# Design review: a minibinder against Sulfolobaceae DNA polymerase II

The target is DNA polymerase II from Sulfolobaceae, possibly just one domain of it, and the binder is a 71-residue minibinder.

Target sequence: MGRTQPSFTKAVDSQLETLSRIASRLHSYQFEKLLEKAKEKVRYLQSASYDEFINPYDLVILAMIITLAEECEKNVRS

Starting design: MISKKEREETERQIRALGEAKGILISMIFNALMNGEISLKEFNRKLRILEGGEKELTSIFIEFLALDEQNQ

Here is the predicted structure of the unmutated complex.
Amino acid sequence: MGRTQPSFTKAVDSQLETLSRIASRLHSYQFEKLLEKAKEKVRYLQSASYDEFINPYDLVILAMIITLAEECEKNVRS
Amino acid sequence: MISKKEREETERQIRALGEAKGILISMIFNALMNGEISLKEFNRKLRILEGGEKELTSIFIEFLALDEQNQ
């Protein structure tokens, strides 16, 4: 019994692969680290049913921005 | 060198950055209105969010520049 549409999950995975290729071709270790952390956020947002309101491309980018913001919050506490 | 499909998907991701930023701004604004954060914290979070968007946009534009230097 499928709860998640395969096309949505496949599009998310394809998006993450595209971003990984971008990071590799730019030789950006920082971007690669961001993507690894964002993958966890993507799964969290999907479990929270954000996939019902956001297309796969927007969801992945949203996860990346949230990850960046959380990283900045940890480093800029005063 | 990037494919035409990769170029189109990267440009779409740049557009998605603006949409995702709008969602996050709304969430931070609601926190301000609900008294969960101060105005000072709202402005700081907004600055950090805009910095993150700018950084991601710069990365995608740098990737597109590889295609422009395609020789």
């Amino acid at each position: 019994m499928g709860r998640t549409q395969p096309s949505f999950t496949k599009a998310v995975d394809s998006q993450l692969e595209t971003l990984s290729r971008i990071a590799s071709r730019l030789h950006s270790y920082q971007f690669e680290k961001l993507l690894e952390k964002a993958k966890e956020k993507v799964r969290y947002l999907q479990s929270a049913s954000y996939d019902e309101f956001i297309n796969p491309y927007d969801l992945v980018i949203l996860a990346m921005i949230i990850t960046l913001a959380e990283e900045c919050e940890k480093n800029v506490r005063s | 060198m990037i494919s035409k499909k990769e170029r189109e998907e990267t440009e779409r991701q740049i557009r998605a950055l603006g949409e995702a930023k709008g969602i996050l701004i709304s969430m931070i604004f609601n926190a301000l209105m609900n008294g969960e954060i101060s105005l000072k914290e709202f402005n700081r979070k907004l600055r950090i969010l805009e910095g993150g968007e700018k950084e991601l946009t710069s990365i995608f534009i740098e990737f597109l520049a590889l295609d422009e230097q395609n020789q």

The starting design lays two helices against a largely helical surface. Binder helix 1 sets Leu17, Ala20, Ile23 and Leu24 on a hydrophobic patch around target Ile61, Leu62 and Ile65. Helix 2 runs from salt bridges with target Glu73, past target Leu68, to where binder Phe60 and Phe63 meet target Ile22 and its neighbours.

Every structure and binding effect described here is computed, not measured. Each design mutates the incumbent, the best binder sequence so far, and its mutations carry forward only if it comes out ahead.

## The central patch and the rim near target Phe31

Leu17→Phe + Ile59→Asp comes out behind the starting design in the prediction. Binder Leu17 originally rests on target Ile61 and Ile65, and binder Ile59 on target Phe31. The variant cannot be placed reliably. Extra bulk in the centre or a charge beside an aromatic ring could each be responsible.

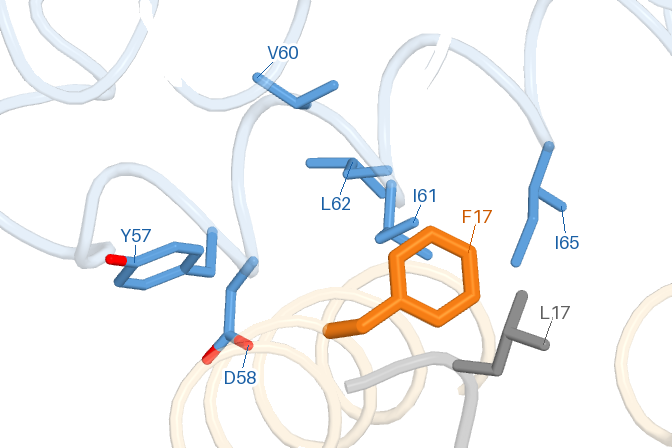
Leu17→Phe overlaid on the earlier pose, with the old side chain gray, the new one orange and target residues, including Ile61 and Ile65, blue. These views use one predicted model apiece and draw its polar contacts as dashes; only those that persist from model to model count as bonds in the text.

Glu55→Tyr is predicted to boost binding greatly and becomes the incumbent. The glutamate only grazes target Leu68, whereas tyrosine lies against target Gln30 and hydrogen-bonds to the backbone of target Phe31. Binder Gln13 and Ile59 also pick up target Tyr57 and Leu26, respectively. A ring with a polar tip plausibly suits a rim that offers both packing surface and backbone partners.

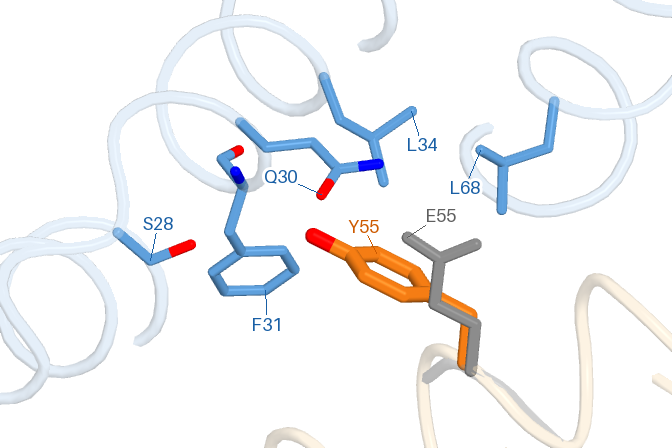
Glu55→Tyr beside target Gln30, Phe31 and Leu68.

Gln13→Met + Ala20→Phe underperforms badly in silico. Methionine touches target Leu19 and Ile61 but gives up glutamine's hydrogen bond to target Gln15. Phenylalanine adds target Asp58 to alanine's partners, while binder Ala16, Glu19 and Ile23 lose packing against target Tyr57, Asp58 and Ile54, respectively. The ring may prop helix 1 away, though its effect cannot be separated from the lost hydrogen bond.

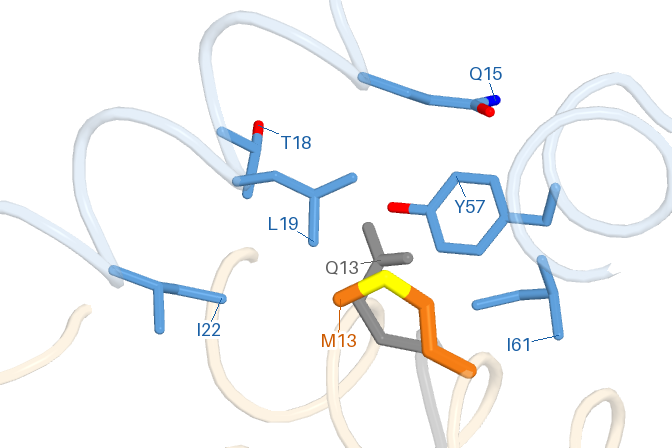
Gln13→Met among target Gln15, Leu19, Tyr57 and Ile61.

With Glu9→Gln + Leu17→Trp, the design falls far behind in the prediction. In the incumbent, Glu9 leans on target Thr18 and binder Leu17 sits on the central patch; the variant yields no dependable arrangement. Tryptophan may be too large for this spot, and removing the charge at position 9 may also matter.

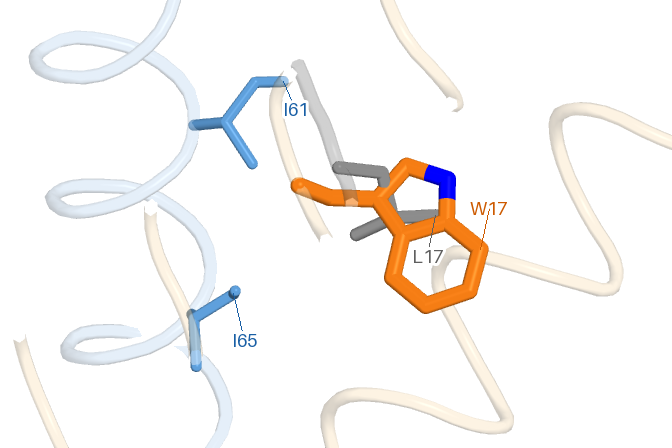
Leu17→Trp with target Ile61 and Ile65.

Leu56→His is predicted to impair binding severely. The leucine lies against target Phe31 and Met64, and with histidine the binder's placement becomes uncertain. This single mutation suggests that a polar ring is a poor substitute for an aliphatic side chain among these hydrophobic neighbours.

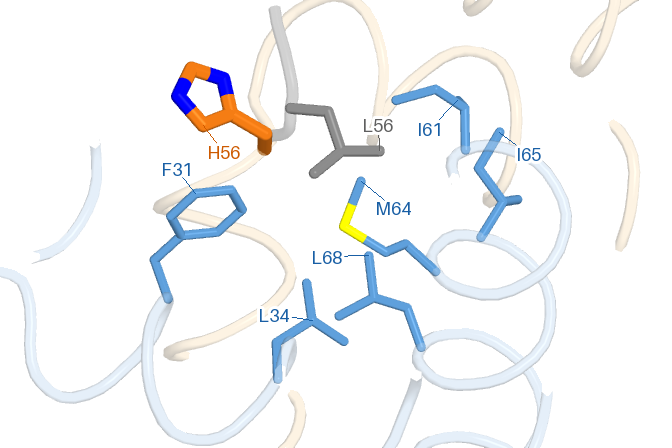
Leu56→His superimposed on the earlier pose, near target Phe31, Met64 and Leu68.

Ile48→Tyr + Tyr55→His trails the incumbent by a wide margin in silico. It replaces both the isoleucine on target Ala69 and Cys72 and the tyrosine at target Gln30 and Phe31. Histidine's shorter reach or crowding at position 48 could explain this, but no trustworthy complex emerges to distinguish them.

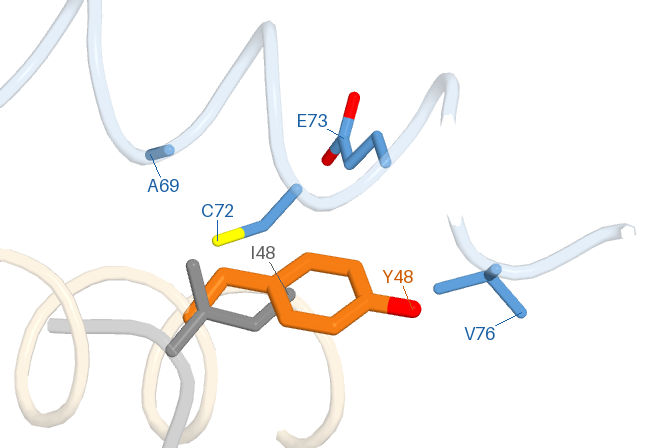
Ile48→Tyr facing target Ala69, Cys72, Glu73 and Val76.

## Around target Leu62, Ile22 and Leu26

Leu24→Tyr is predicted to improve binding and joins Tyr55 in the incumbent. The new ring keeps leucine's contacts with target Leu62 and Ile65 and extends to target Ile66. Binder Met27 also settles on target Leu62, although binder Gln13 leaves target Tyr57. This end of the patch appears to have room for an aromatic side chain.

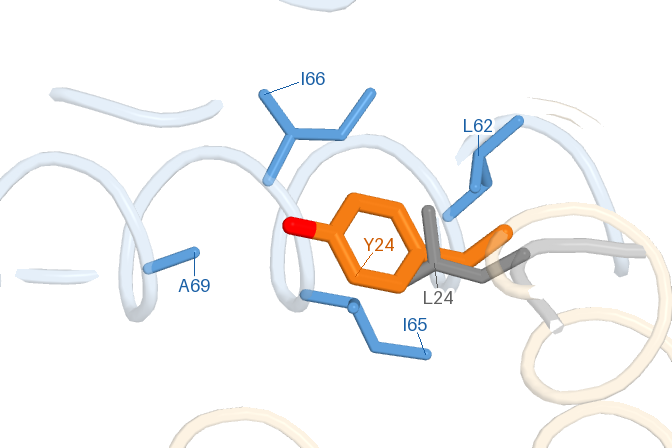
Leu24→Tyr over target Leu62, Ile65 and Ile66.

Thr10→Trp comes out far behind in the prediction. Threonine hardly reaches target Ile22, and tryptophan finds no consistent partner on the target. The added bulk buys no packing, but the contacts do not explain so large a drop.

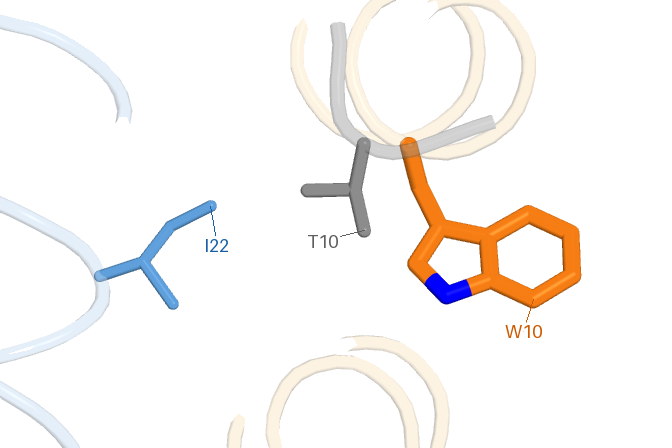
Thr10→Trp near target Ile22.

Tyr55→Glu, a return to the starting residue, is predicted to diminish binding sharply. In this incumbent the tyrosine bonds to the backbone of target Phe31 and rests on target Leu68, which glutamate merely brushes. Binder Glu19 and Ile59 lose packing too, and a new contact between binder Leu66 and target Arg25 does not compensate. The preference for tyrosine thus holds with either residue tried at position 24.

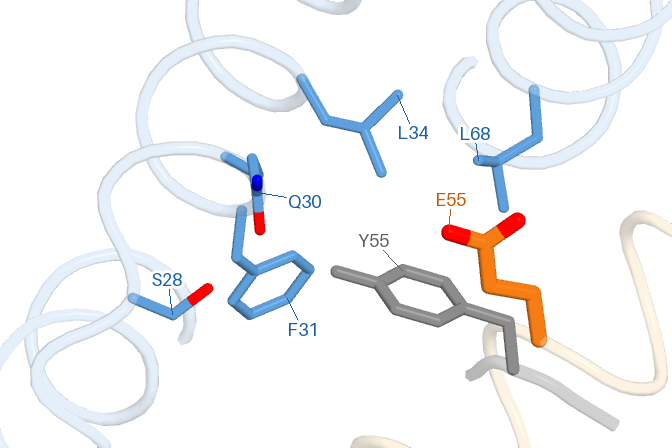
Tyr55→Glu alongside target Gln30, Phe31 and Leu68.

Leu17→Lys + Glu62→Ile heavily underperforms in silico. The leucine covers target Ile61 and Ile65, the glutamate lies on target Leu26, and the variant has no well-defined docking position. Burying a lysine charge between isoleucines is a likely cost, although the pairing leaves that unproven.

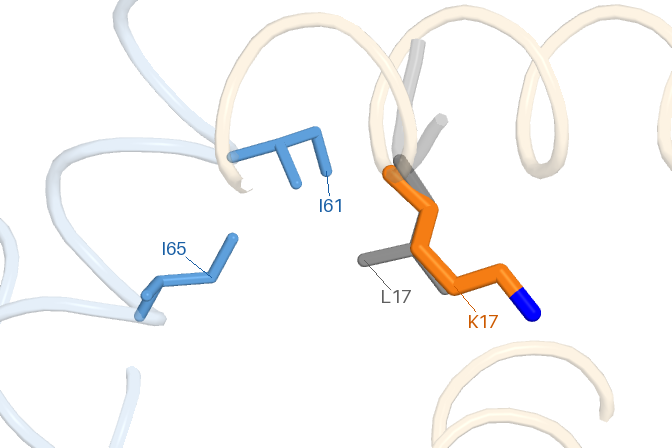
Leu17→Lys laid onto the earlier pose, with target Ile61 and Ile65.

Leu17→Phe, now on its own, is predicted to impair binding greatly. Phenylalanine meets target Ile61 and Ile65 just as leucine does, so the contact partners give no explanation. Shape may be the issue: a rigid, flat ring could fit poorly where a smaller, branched side chain nests, which would also be consistent with the tryptophan design.

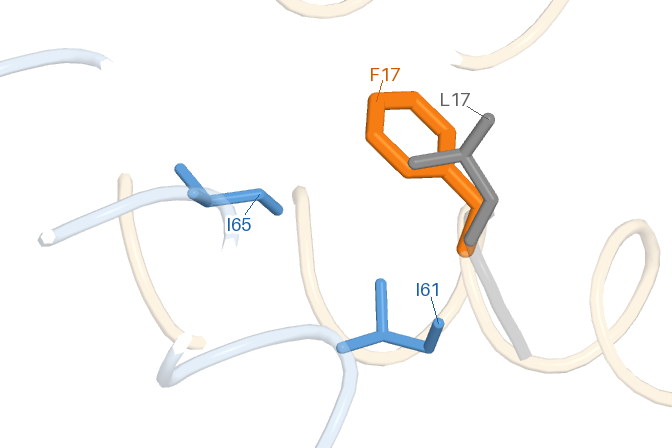
Leu17→Phe against target Ile61 and Ile65.

Ile59→Trp + Glu62→Trp finishes behind the incumbent in the prediction. Binder Trp59 retains target Leu26 and Phe31 and adds target Gln30 and Leu34, while binder Trp62 stays on target Leu26. However, binder Tyr55 loses its hydrogen bond and binder Leu56 parts from target Met64. The large rings may gain surface at the expense of their neighbours' fit.

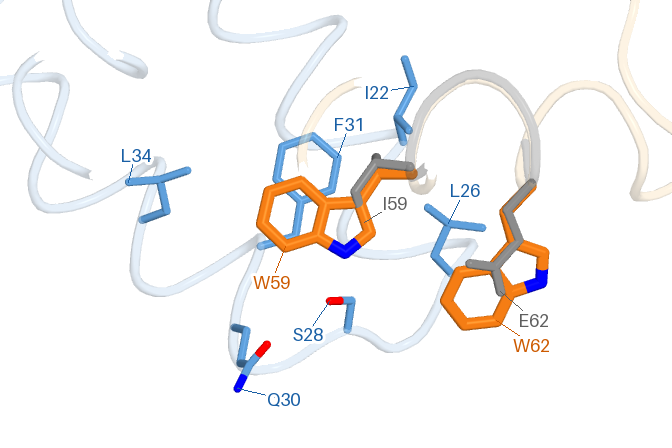
Ile59→Trp + Glu62→Trp around target Leu26, Gln30, Phe31 and Leu34.

For Thr10→Lys + Ile59→Val, the prediction is a steep loss of binding. Threonine makes only glancing contact with target Ile22, while isoleucine spans target Leu26 and Phe31. The variant's modelled position is too uncertain to interpret. Valine may be too short, or lysine unwelcome at position 10.

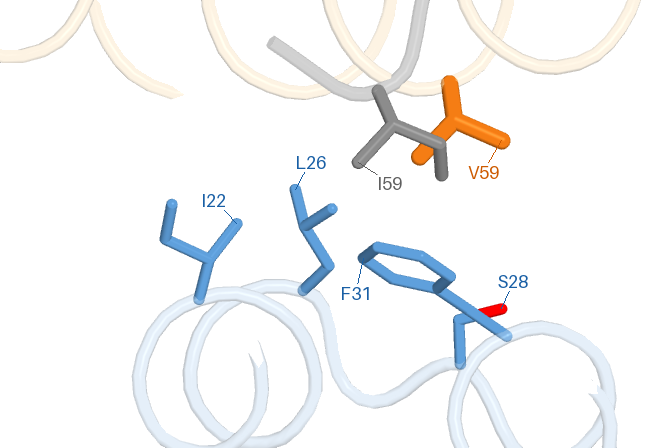
Ile59→Val next to target Ile22, Leu26 and Phe31.

## The acidic flanks and the surface between them

Glu19→Arg + Gly52→Ile outperforms the incumbent in silico, and both mutations carry forward. Arginine replaces a like-charge encounter with target Asp58 by a salt bridge. Isoleucine fills in against target Ile65, Leu68 and Ala69, where glycine offers almost nothing. Both changes make chemical sense, but neither is tested alone. The gain comes despite lost contacts at binder Leu56 and Ile59 and the loss of binder Tyr55's hydrogen bond, so that bond may not be tyrosine's whole value.

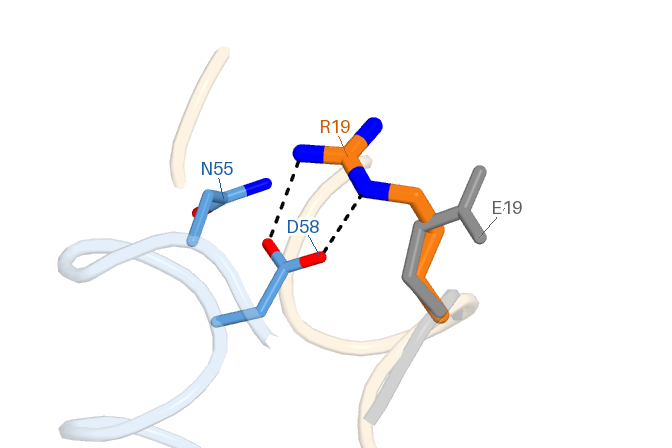
Glu19→Arg near target Asn55 and Asp58.

Ala20→Leu + Lys45→Glu is predicted to diminish binding drastically. The charge reversal removes a salt bridge to target Glu73 and leaves position 45 without a stable partner. Leucine reaches target Asp58, binder Arg19 loses its packing there, and contacts rearrange around target Gln15, Thr18 and Arg21. Repulsion, crowding or both could be at work.

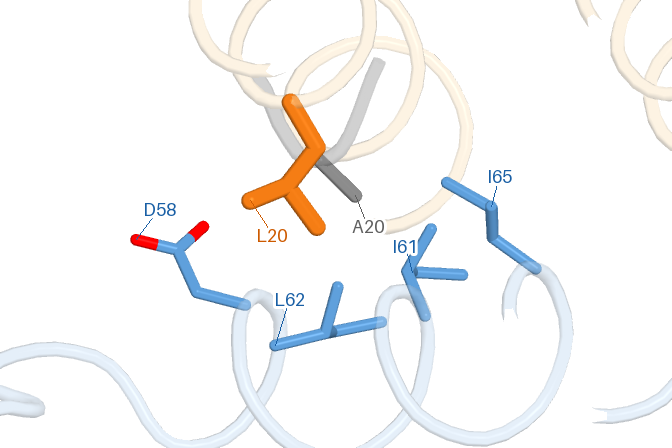
Ala20→Leu among target Asp58, Ile61, Leu62 and Ile65.

Ile23→Val comes out about level in the prediction, so the incumbent stays. Valine holds on to target Leu62 but no longer reaches target Ile54, and binder Glu9 loses its salt bridge with target Arg21. These contacts seem to contribute little.

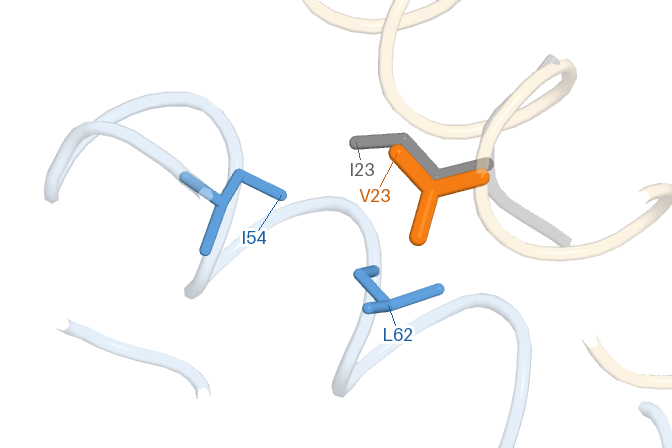
Ile23→Val with target Ile54 and Leu62.

Arg44→Phe + Ile48→Phe leaves predicted binding essentially unchanged and is not kept. Position 44 loses its contact with target Val76, while position 48 trades target Ala69 for that valine and retains target Cys72 and Glu73. Packing appears to be redistributed without a net gain.

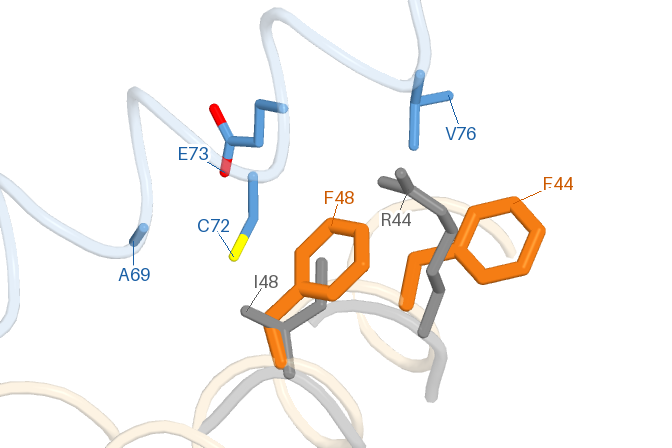
Arg44→Phe + Ile48→Phe beside target Ala69, Cys72, Glu73 and Val76.

## The whole interface

The best design carries Glu19→Arg + Leu24→Tyr + Gly52→Ile + Glu55→Tyr. It comes out far ahead of the start in the prediction, and its interface is modelled with confidence.

Final design: MISKKEREETERQIRALGRAKGIYISMIFNALMNGEISLKEFNRKLRILEGIEKYLTSIFIEFLALDEQNQ

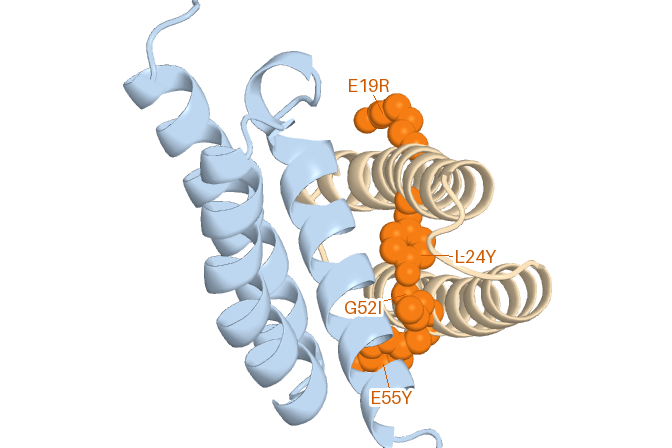
The final complex, with the target pale blue, the binder pale orange and side chains that differ from the start as orange spheres.

The predictions favor a closely fitted aliphatic centre with aromatic residues at selected edges. The clearest evidence supports binder Leu17 on target Ile61, binder Leu56 near target Leu68, binder Tyr55 at target Gln30 and Leu68, and binder Tyr24 across target Leu62, Ile65 and Ile66. Binder Arg19, opposite target Asp58, and binder Ile52, on target Ile65, Leu68 and Ala69, are favored as a pair. Binder Phe60 and Phe63 cover the surface around target Ile22, but are never varied.

Combined mutations give weaker grounds for keeping the binder's small Ala20, hydrogen-bonding Gln13, hydrophobic Ile59 and positive Lys45, which faces target Glu73. Position 23 tolerates valine, and positions 44 and 48 tolerate phenylalanine together. The predictions argue against phenylalanine at 17, histidine at 56, glutamate at 55 and tryptophan at 10 and, less directly, against tryptophan or lysine at 17 and bulk at 20.